# A nanobody against the helical face of a DUF4325 protein

A glutamate projects from a helix at the heart of this site, where the starting nanobody meets it with both CDR1 and CDR3 while a CDR2 ring lies alongside. The target is a DUF4325 domain-containing protein from Pseudomonadota. Everything said here about structures and binding comes from computed predictions, and none of it has been measured.

Target sequence: MTKIIRIAQDFSDVPSGRHLADGEFSGERFREEWLVPALEKEDVVDVVFDDAEGYGSSFLEEAFGGLVRAHGYTKEFLAKHLRLIAESRAAQRYRRVAQSVIDEALVTAGRE

Starting nanobody: QVQLVESGGALVQPGGSLRLSCAASGRTDDITAMRWYRQAPGKEREWVAYIFFVSGKTLYEDSVKGRFTISRDDARNTVYLQMNSLKPEDTAVYYCAATDIFSRNGKVYWGQGTQVTVSS

A model of the two together, with the target as the first chain:
């Protein structure tokens, strides 16, 4: 089964902030309420970046880097179960940042 | 569908304690988080506490940290808010909410609210 999470439509079109204290649509909330439950239940999780007005850098780092730092997901697990989707040029830029954040967290944790 | 029923709201003196309950019924297997909000007279509704079911993590708004505790009874699909050291500024209608990310667009279900009044 594939779960599709459309960040702009399902969560916020202006996600920002690292923690709930920074704002309601923060990276910690998105990770814990959406990403982790989907990754634990579905074979594949598609995360769609299109249609947002923008993404805060702290949001991206906490939501996606936190998959590795806080939940210990491995490179092999994420490659198999998590797909970052973007079609517009603006969304592709944010997708690349999110992937870079994951890759950096994997290097730091020694889980390449 | 998910139905949420809050209970436990009451009138208490400053410094007192209350425990609120939020019982979920219906199609509850796909709920991934539950949370408490409150709305004081003349104010916007604000989040109070979150509990995330998969990770077990709990989060608290700054003004309630150390005084309020959110917890869960898996067997009964019930979430509690233990409120200690209550202050007049905690007076509000308290709402629980639940998120089901596997229904269309992350449907959020709300309870009807329970009144908490902290007054001498």
């Amino acid at each position: 089964m594939t779960k599709i999470i459309r960040i702009a439509q399902d969560f916020s079109d202006v996600p920002s902030g690292r923690h709930l204290a920074d704002g309601e649509f923060s990276g910690e909330r998105f990770r814990e309420e959406w990403l982790v439950p989907a990754l634990e239940k579905e074979d594949v999780v598609d995360v769609v970046f299109d249609d947002a007005e923008g993404y805060g850098s702290s949001f991206l780092e906490e939501a996606f880097g936190g998959l590795v730092r806080a939940h210990g997901y491995t490179k092999e697990f994420l490659a198999k179960h998590l797909r970052l989707i973007a079609e517009s040029r603006a969304a592709q830029r944010y997708r690349r940042v999110a992937q870079s954040v994951i890759d950096e967290a994997l290097v730091t944790a020694g889980r390449e | 569908q998910v139905q949420l029923v809050e209970s436990g709201g009451a009138l208490v003196q400053p410094g007192g304690s209350l425990r609120l309950s939020c019982a979920a019924s219906g199609r509850t297997d796909d709920i991934t988080a539950m949370r408490w909000y409150r709305q004081a007279p003349g104010k916007e509704r604000e989040w109070v506490a979150y509990i995330f079911f998969v990770s077990g993590k709990t989060l608290y708004e700054d003004s309630v940290k150390g005084r309020f505790t959110i917890s869960r009874d898996d067997a009964r699909n019930t979430v509690y808010l233990q409120m200690n050291s209550l202050k007049p500024e905690d007076t509000a209608v308290y709402y629980c909410a639940a998120t089901d990310i596997f229904s269309r667009n992350g449907k959020v279900y709300w309870g009807q609210g329970t009144q908490v009044t902290v007054s001498s």

Numbering runs sequentially along each chain, with no antibody scheme, making that glutamate target E33. Each variant is built on the incumbent, the best design so far, and compared with it.

## The centre, around target E32 and E33

The first variant combines D30E with F52Y and is expected to be a far weaker binder. In the incumbent, binder D30 forms a salt bridge with target K41, and binder F52 lies against target E32 and E33. The edits add only a methylene and a hydroxyl, yet the variant cannot be placed reliably on the target. Either could be responsible.

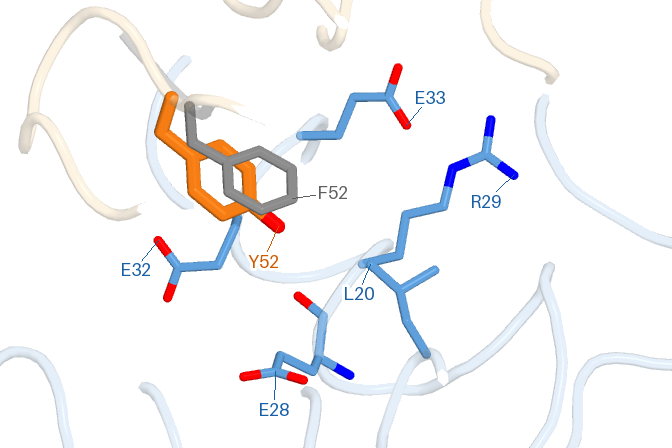
F52Y laid onto the incumbent's pose near target R29, E32 and E33, with the old side chain gray, the new one orange and target residues blue. Here and below, any dashes link polar atoms that lie close in one sampled model; a bond that most other predictions lack is treated as absent in the text.

With R35H and F52V, predicted affinity falls sharply. Binder R35 normally pairs with target E33, despite the nearby positive charge of target R29. No dependable arrangement emerges for the variant. A shorter, mostly neutral histidine would probably lose the salt bridge, and valine would cover less of the helix than F52, but the two effects cannot be separated.

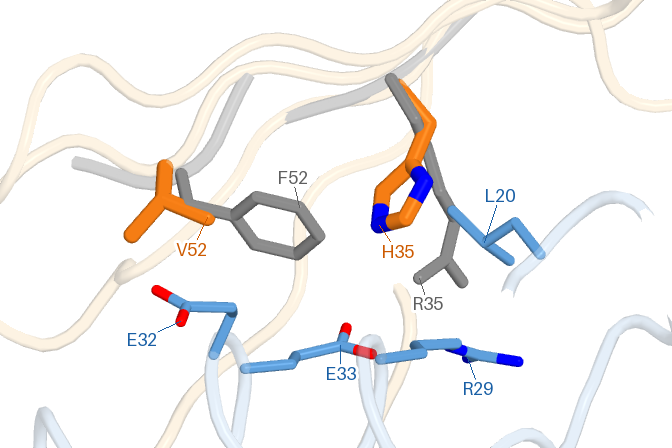
R35H and F52V superimposed on the incumbent's pose, with target L20, R29, E32 and E33.

## The CDR2 turn and CDR3

S55G together with S103M is predicted to destabilize the complex severely. Binder S55 donates a hydrogen bond to target E32 in the incumbent, whereas binder S103 only grazes target K3. Glycine has no hydroxyl to offer, which is a plausible cause, but the variant's placement is uncertain and the methionine may contribute.

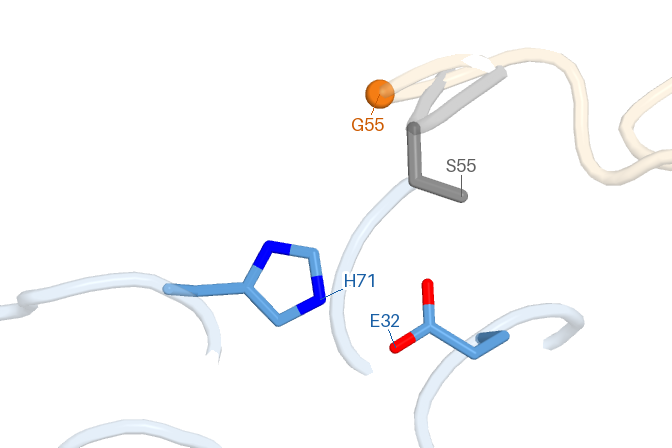
S55G beside target E32 and H71.

Pairing S55T with K107P gives what is expected to be a weaker binder. Threonine keeps a hydroxyl but loses the hydrogen bond, merely brushing target E32 and H71. The proline rests against target W34, where the lysine had no steady partner. Perhaps threonine's methyl group misaligns its hydroxyl, although proline could also disturb CDR3.

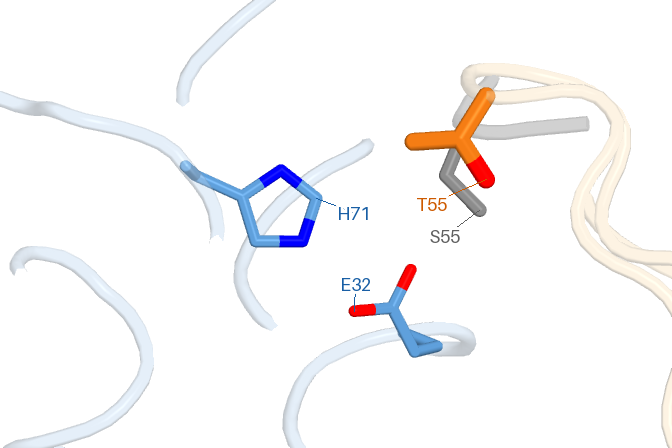
S55T with target E32 and H71.

When S55T comes with T99R, predicted affinity drops steeply. The incumbent's T99 sits against target E33 and hydrogen-bonds to it, so this variant alters the partners of both central glutamates. It has no reliable binding geometry from which to apportion the loss.

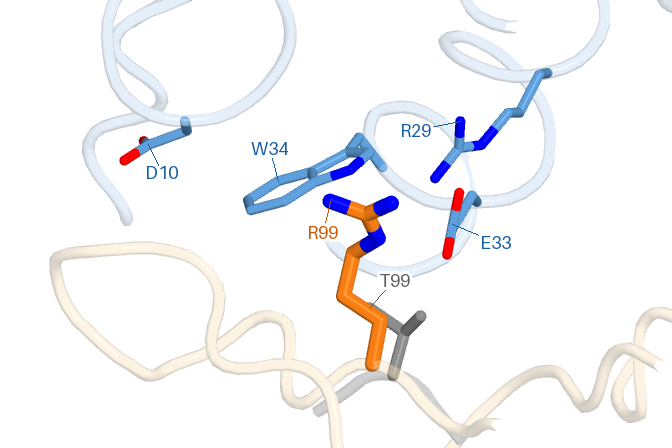
T99R laid onto the incumbent's pose among target D10, R29, E33 and W34.

## The flanks, at target L20, E28 and D10

L59Y alone is predicted to destabilize the complex. Binder L59 touches target L20 and E28. Tyrosine keeps those contacts and adds a hydrogen bond to E28, while binder F52 gains contact with target L20. However, binder K57 loses its salt bridge to that same E28. The ring may be too bulky for this corner, and an added hydrogen bond evidently need not mean a net gain.

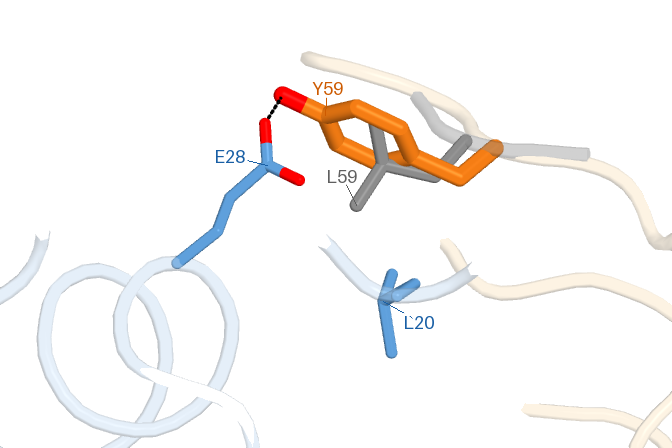
L59Y next to target L20 and E28.

N105H leaves predicted affinity essentially unchanged, and the edit is not kept. Asparagine and histidine alike only skim target D10, so this CDR3 position seems to contribute little with either.

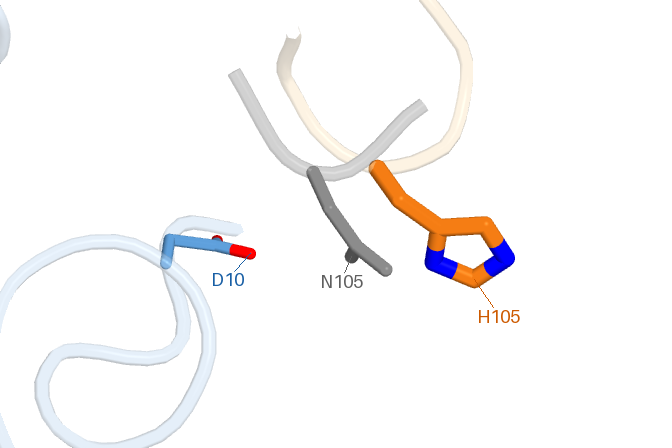
N105H near target D10.

With L59D, predicted affinity rises, and the variant becomes the incumbent. Aspartate retains the contact with target L20, but it puts a negative charge near target E28, and binder K57 again loses its salt bridge there. These contacts do not explain the gain. They do suggest that the lost bridge alone cannot account for the tyrosine result, and that a smaller side chain may suit position 59.

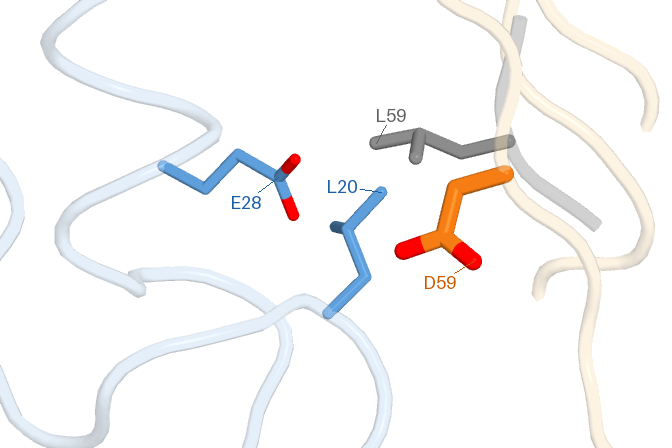
L59D with target L20 and E28.

## Along the helices, from target E28 to K41

T99N plus F102W is expected to make a much weaker binder. In the incumbent, T99 hydrogen-bonds to target E33, and binder F102 nestles against target A38, K41 and E42. Asparagine would move the polar group and tryptophan would need more room, but without a trustworthy model of the complex, neither explanation can be preferred.

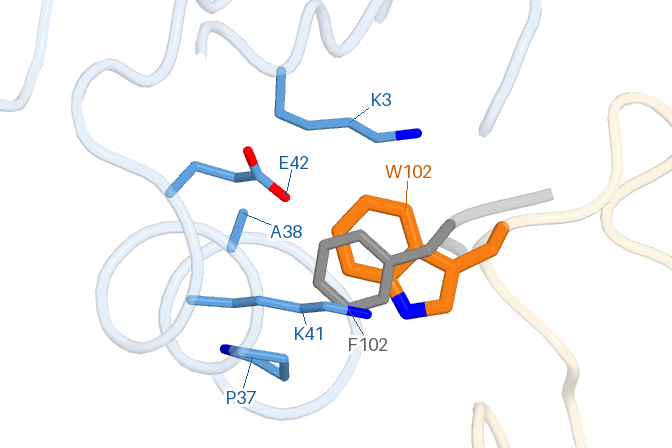
F102W among target K3, P37, A38, K41 and E42.

The single edit K57Y is predicted to destabilize the complex greatly. Binder K57 has no salt bridge in this incumbent, but it still lies along target E32, close to the like charge of target R31. With tyrosine, the nanobody finds no convincing position. A flexible, positive side chain probably suits the acidic surroundings of target E28 and E32 better than a rigid neutral ring.

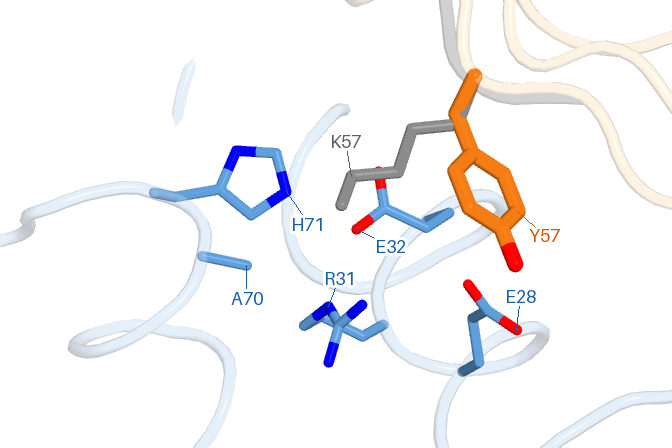
K57Y overlaid on the incumbent's pose, with target E28, R31, E32, A70 and H71.

Predicted affinity falls a long way with D30W and G106K. Tryptophan cannot reproduce the salt bridge from binder D30 to target K41, and lysine adds a long chain where binder G106 just reaches target W34. Both are credible liabilities, and the variant's geometry is too uncertain to distinguish them.

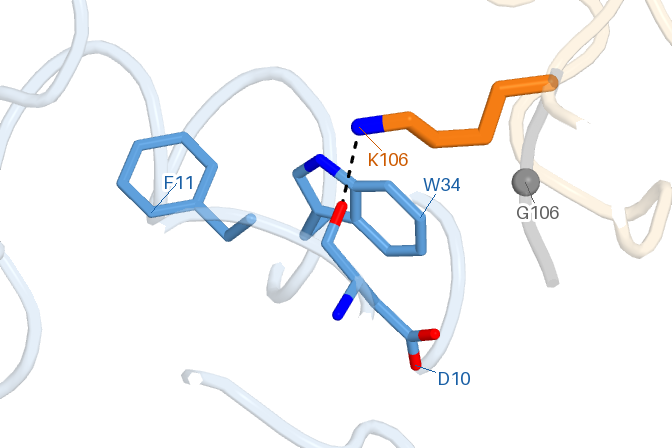
G106K near target D10, F11 and W34.

## The margins, at target L20 and K41

D59V with R104P is predicted to stabilize the complex, and both edits pass into the new incumbent. Valine keeps the contact with target L20 and removes the negative charge beside target E28. Binder K57 regains its salt bridge to E28, although binder Y50 loses its hydrogen bond to target R29. A compact nonpolar residue makes chemical sense between a leucine and a glutamate. Still, valine cannot take sole credit: neither arginine nor proline at binder position 104 holds a steady contact, but proline might help by stiffening CDR3.

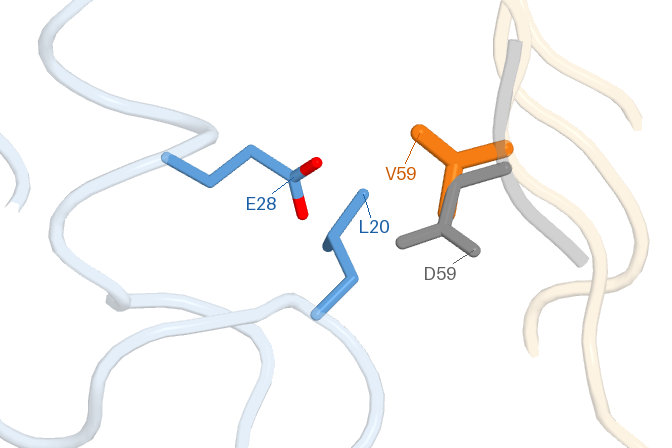
D59V alongside target L20 and E28.

The D30I variant is expected to be a weaker binder. The aspartate's salt bridge to target K41 disappears, and isoleucine finds no lasting contact in exchange. Because this edit stands alone, it supports the inference that the charge pair is useful.

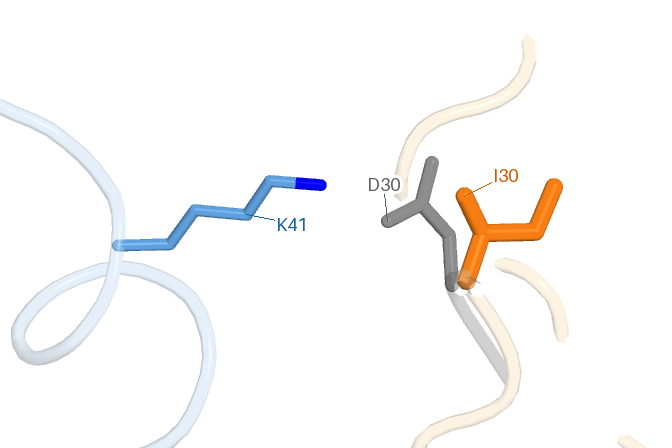
D30I and target K41.

## CDR3 against target E33 and W34

T99R on its own makes predicted affinity fall heavily. Arginine replaces threonine's hydrogen bond to target E33 with a salt bridge and reaches target W34, but it also approaches the positive target R29. Elsewhere, binder Y37 loses its packing against target E24. Since binder R35 already pairs with E33, another arginine probably brings too much bulk and positive charge to a place that a small hydroxyl serves well.

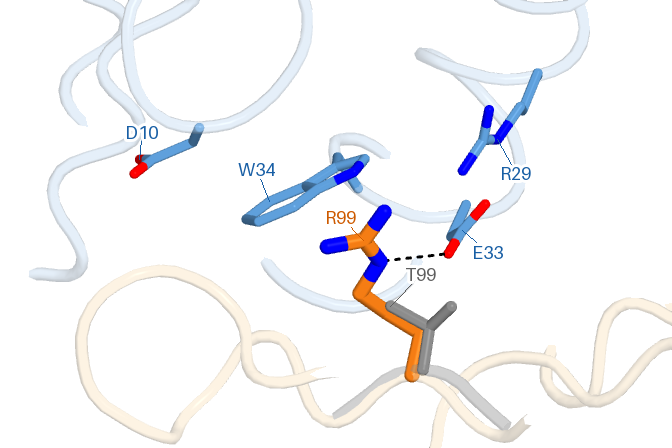
T99R with target D10, R29, E33 and W34.

I101F is predicted to destabilize the complex badly. Binder I101 leans on target W34 while its backbone hydrogen-bonds to target K3. Phenylalanine is also hydrophobic, yet the variant has no well-defined docking arrangement. The larger ring may not fit without shifting the loop and its backbone bond.

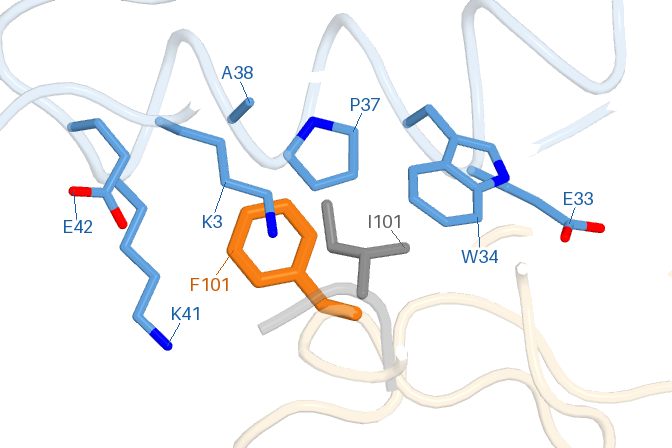
I101F amid target K3, E33, W34, P37 and A38.

## The CDR2 turn, near target E32 and P37

S55K is expected to give a far weaker binder. Serine's hydrogen bond to target E32 is lost, and the lysine lies against target H71 and hydrogen-bonds there. One might anticipate a salt bridge with the glutamate, but none forms, probably because lysine overshoots so close a partner.

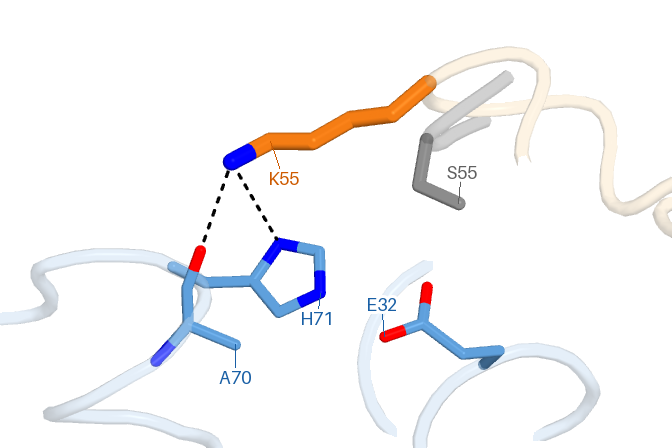
S55K near target E32, A70 and H71.

Predicted affinity rises with V54F, which is carried into the incumbent. Valine touches target V36 and P37, whereas phenylalanine lies against target P37 and E40. A proline ring and the methylenes of a glutamate offer a reasonable bed for an aromatic face, so broader nonpolar contact is a likely explanation.

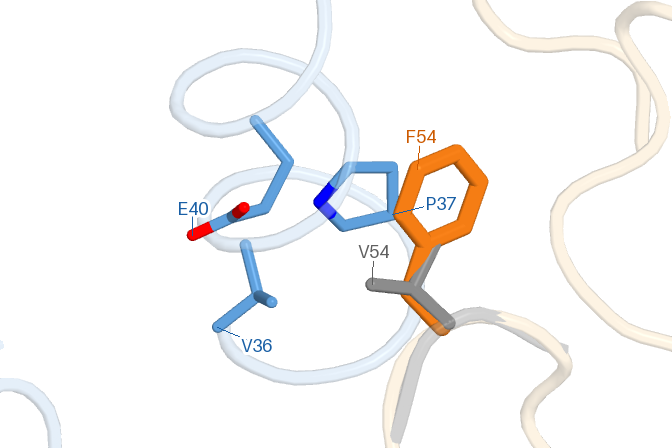
V54F with target V36, P37 and E40.

S55Y is predicted to destabilize the complex strongly. Tyrosine gives up the hydrogen bond to target E32 and settles against target H71. Binder F54 gains contact with target V36, while binder W47 loses contact with target E24. As with lysine, reaching H71 appears to be poor compensation for the short bond to E32.

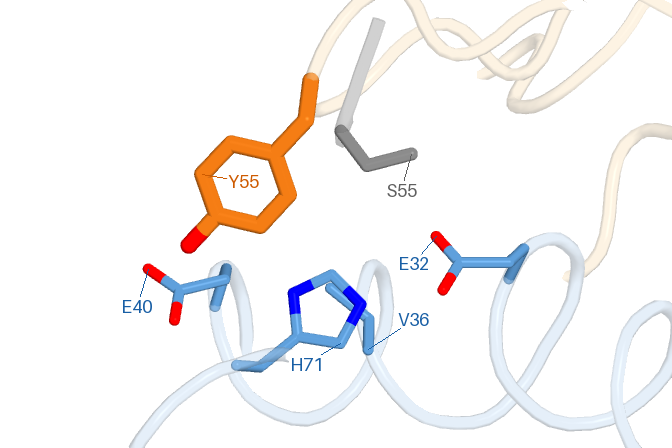
S55Y among target E32, V36, E40 and H71.

## The whole interface

The best design overall carries V54F, L59V and R104P relative to the start. It is expected to be a far stronger binder, and its interface is predicted with confidence.

Final nanobody: QVQLVESGGALVQPGGSLRLSCAASGRTDDITAMRWYRQAPGKEREWVAYIFFFSGKTVYEDSVKGRFTISRDDARNTVYLQMNSLKPEDTAVYYCAATDIFSPNGKVYWGQGTQVTVSS

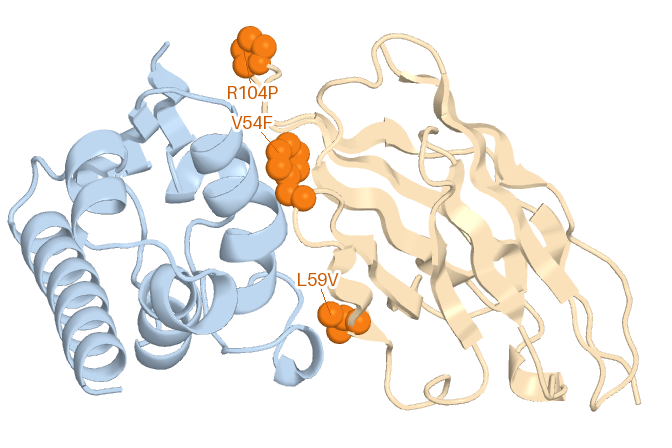
The final complex, with the target pale blue, the binder pale orange and the side chains that differ from the start as orange spheres.

At the acidic centre, the predictions favor short hydroxyl side chains: binder S55 for target E32 and binder T99 for target E33. Around them, they favor keeping binder F52 across both glutamates, R35 paired with target E33, and a flexible positive K57 beside target E28 and E32. The case for F52 and R35 rests only on contacts and paired edits.

Toward the edges, the predictions favor an aromatic ring at binder position 54 over target P37 and E40, a compact residue at binder position 59 against target L20, and binder D30 opposite target K41. In CDR3, they favor retaining I101 against target W34 and, less certainly, F102 by target A38, K41 and E42. Binder Y37, W47 and Y50 cover the patch around target L20 and E24, though no variant tests them.

The predictions argue against long or bulky side chains at binder positions 55 and 99, tyrosine at 57 or 59, phenylalanine at 101, and losing the negative charge at 30. On this target, a new hydrogen bond or salt bridge can accompany lower predicted affinity, so each should be weighed against the contacts it displaces.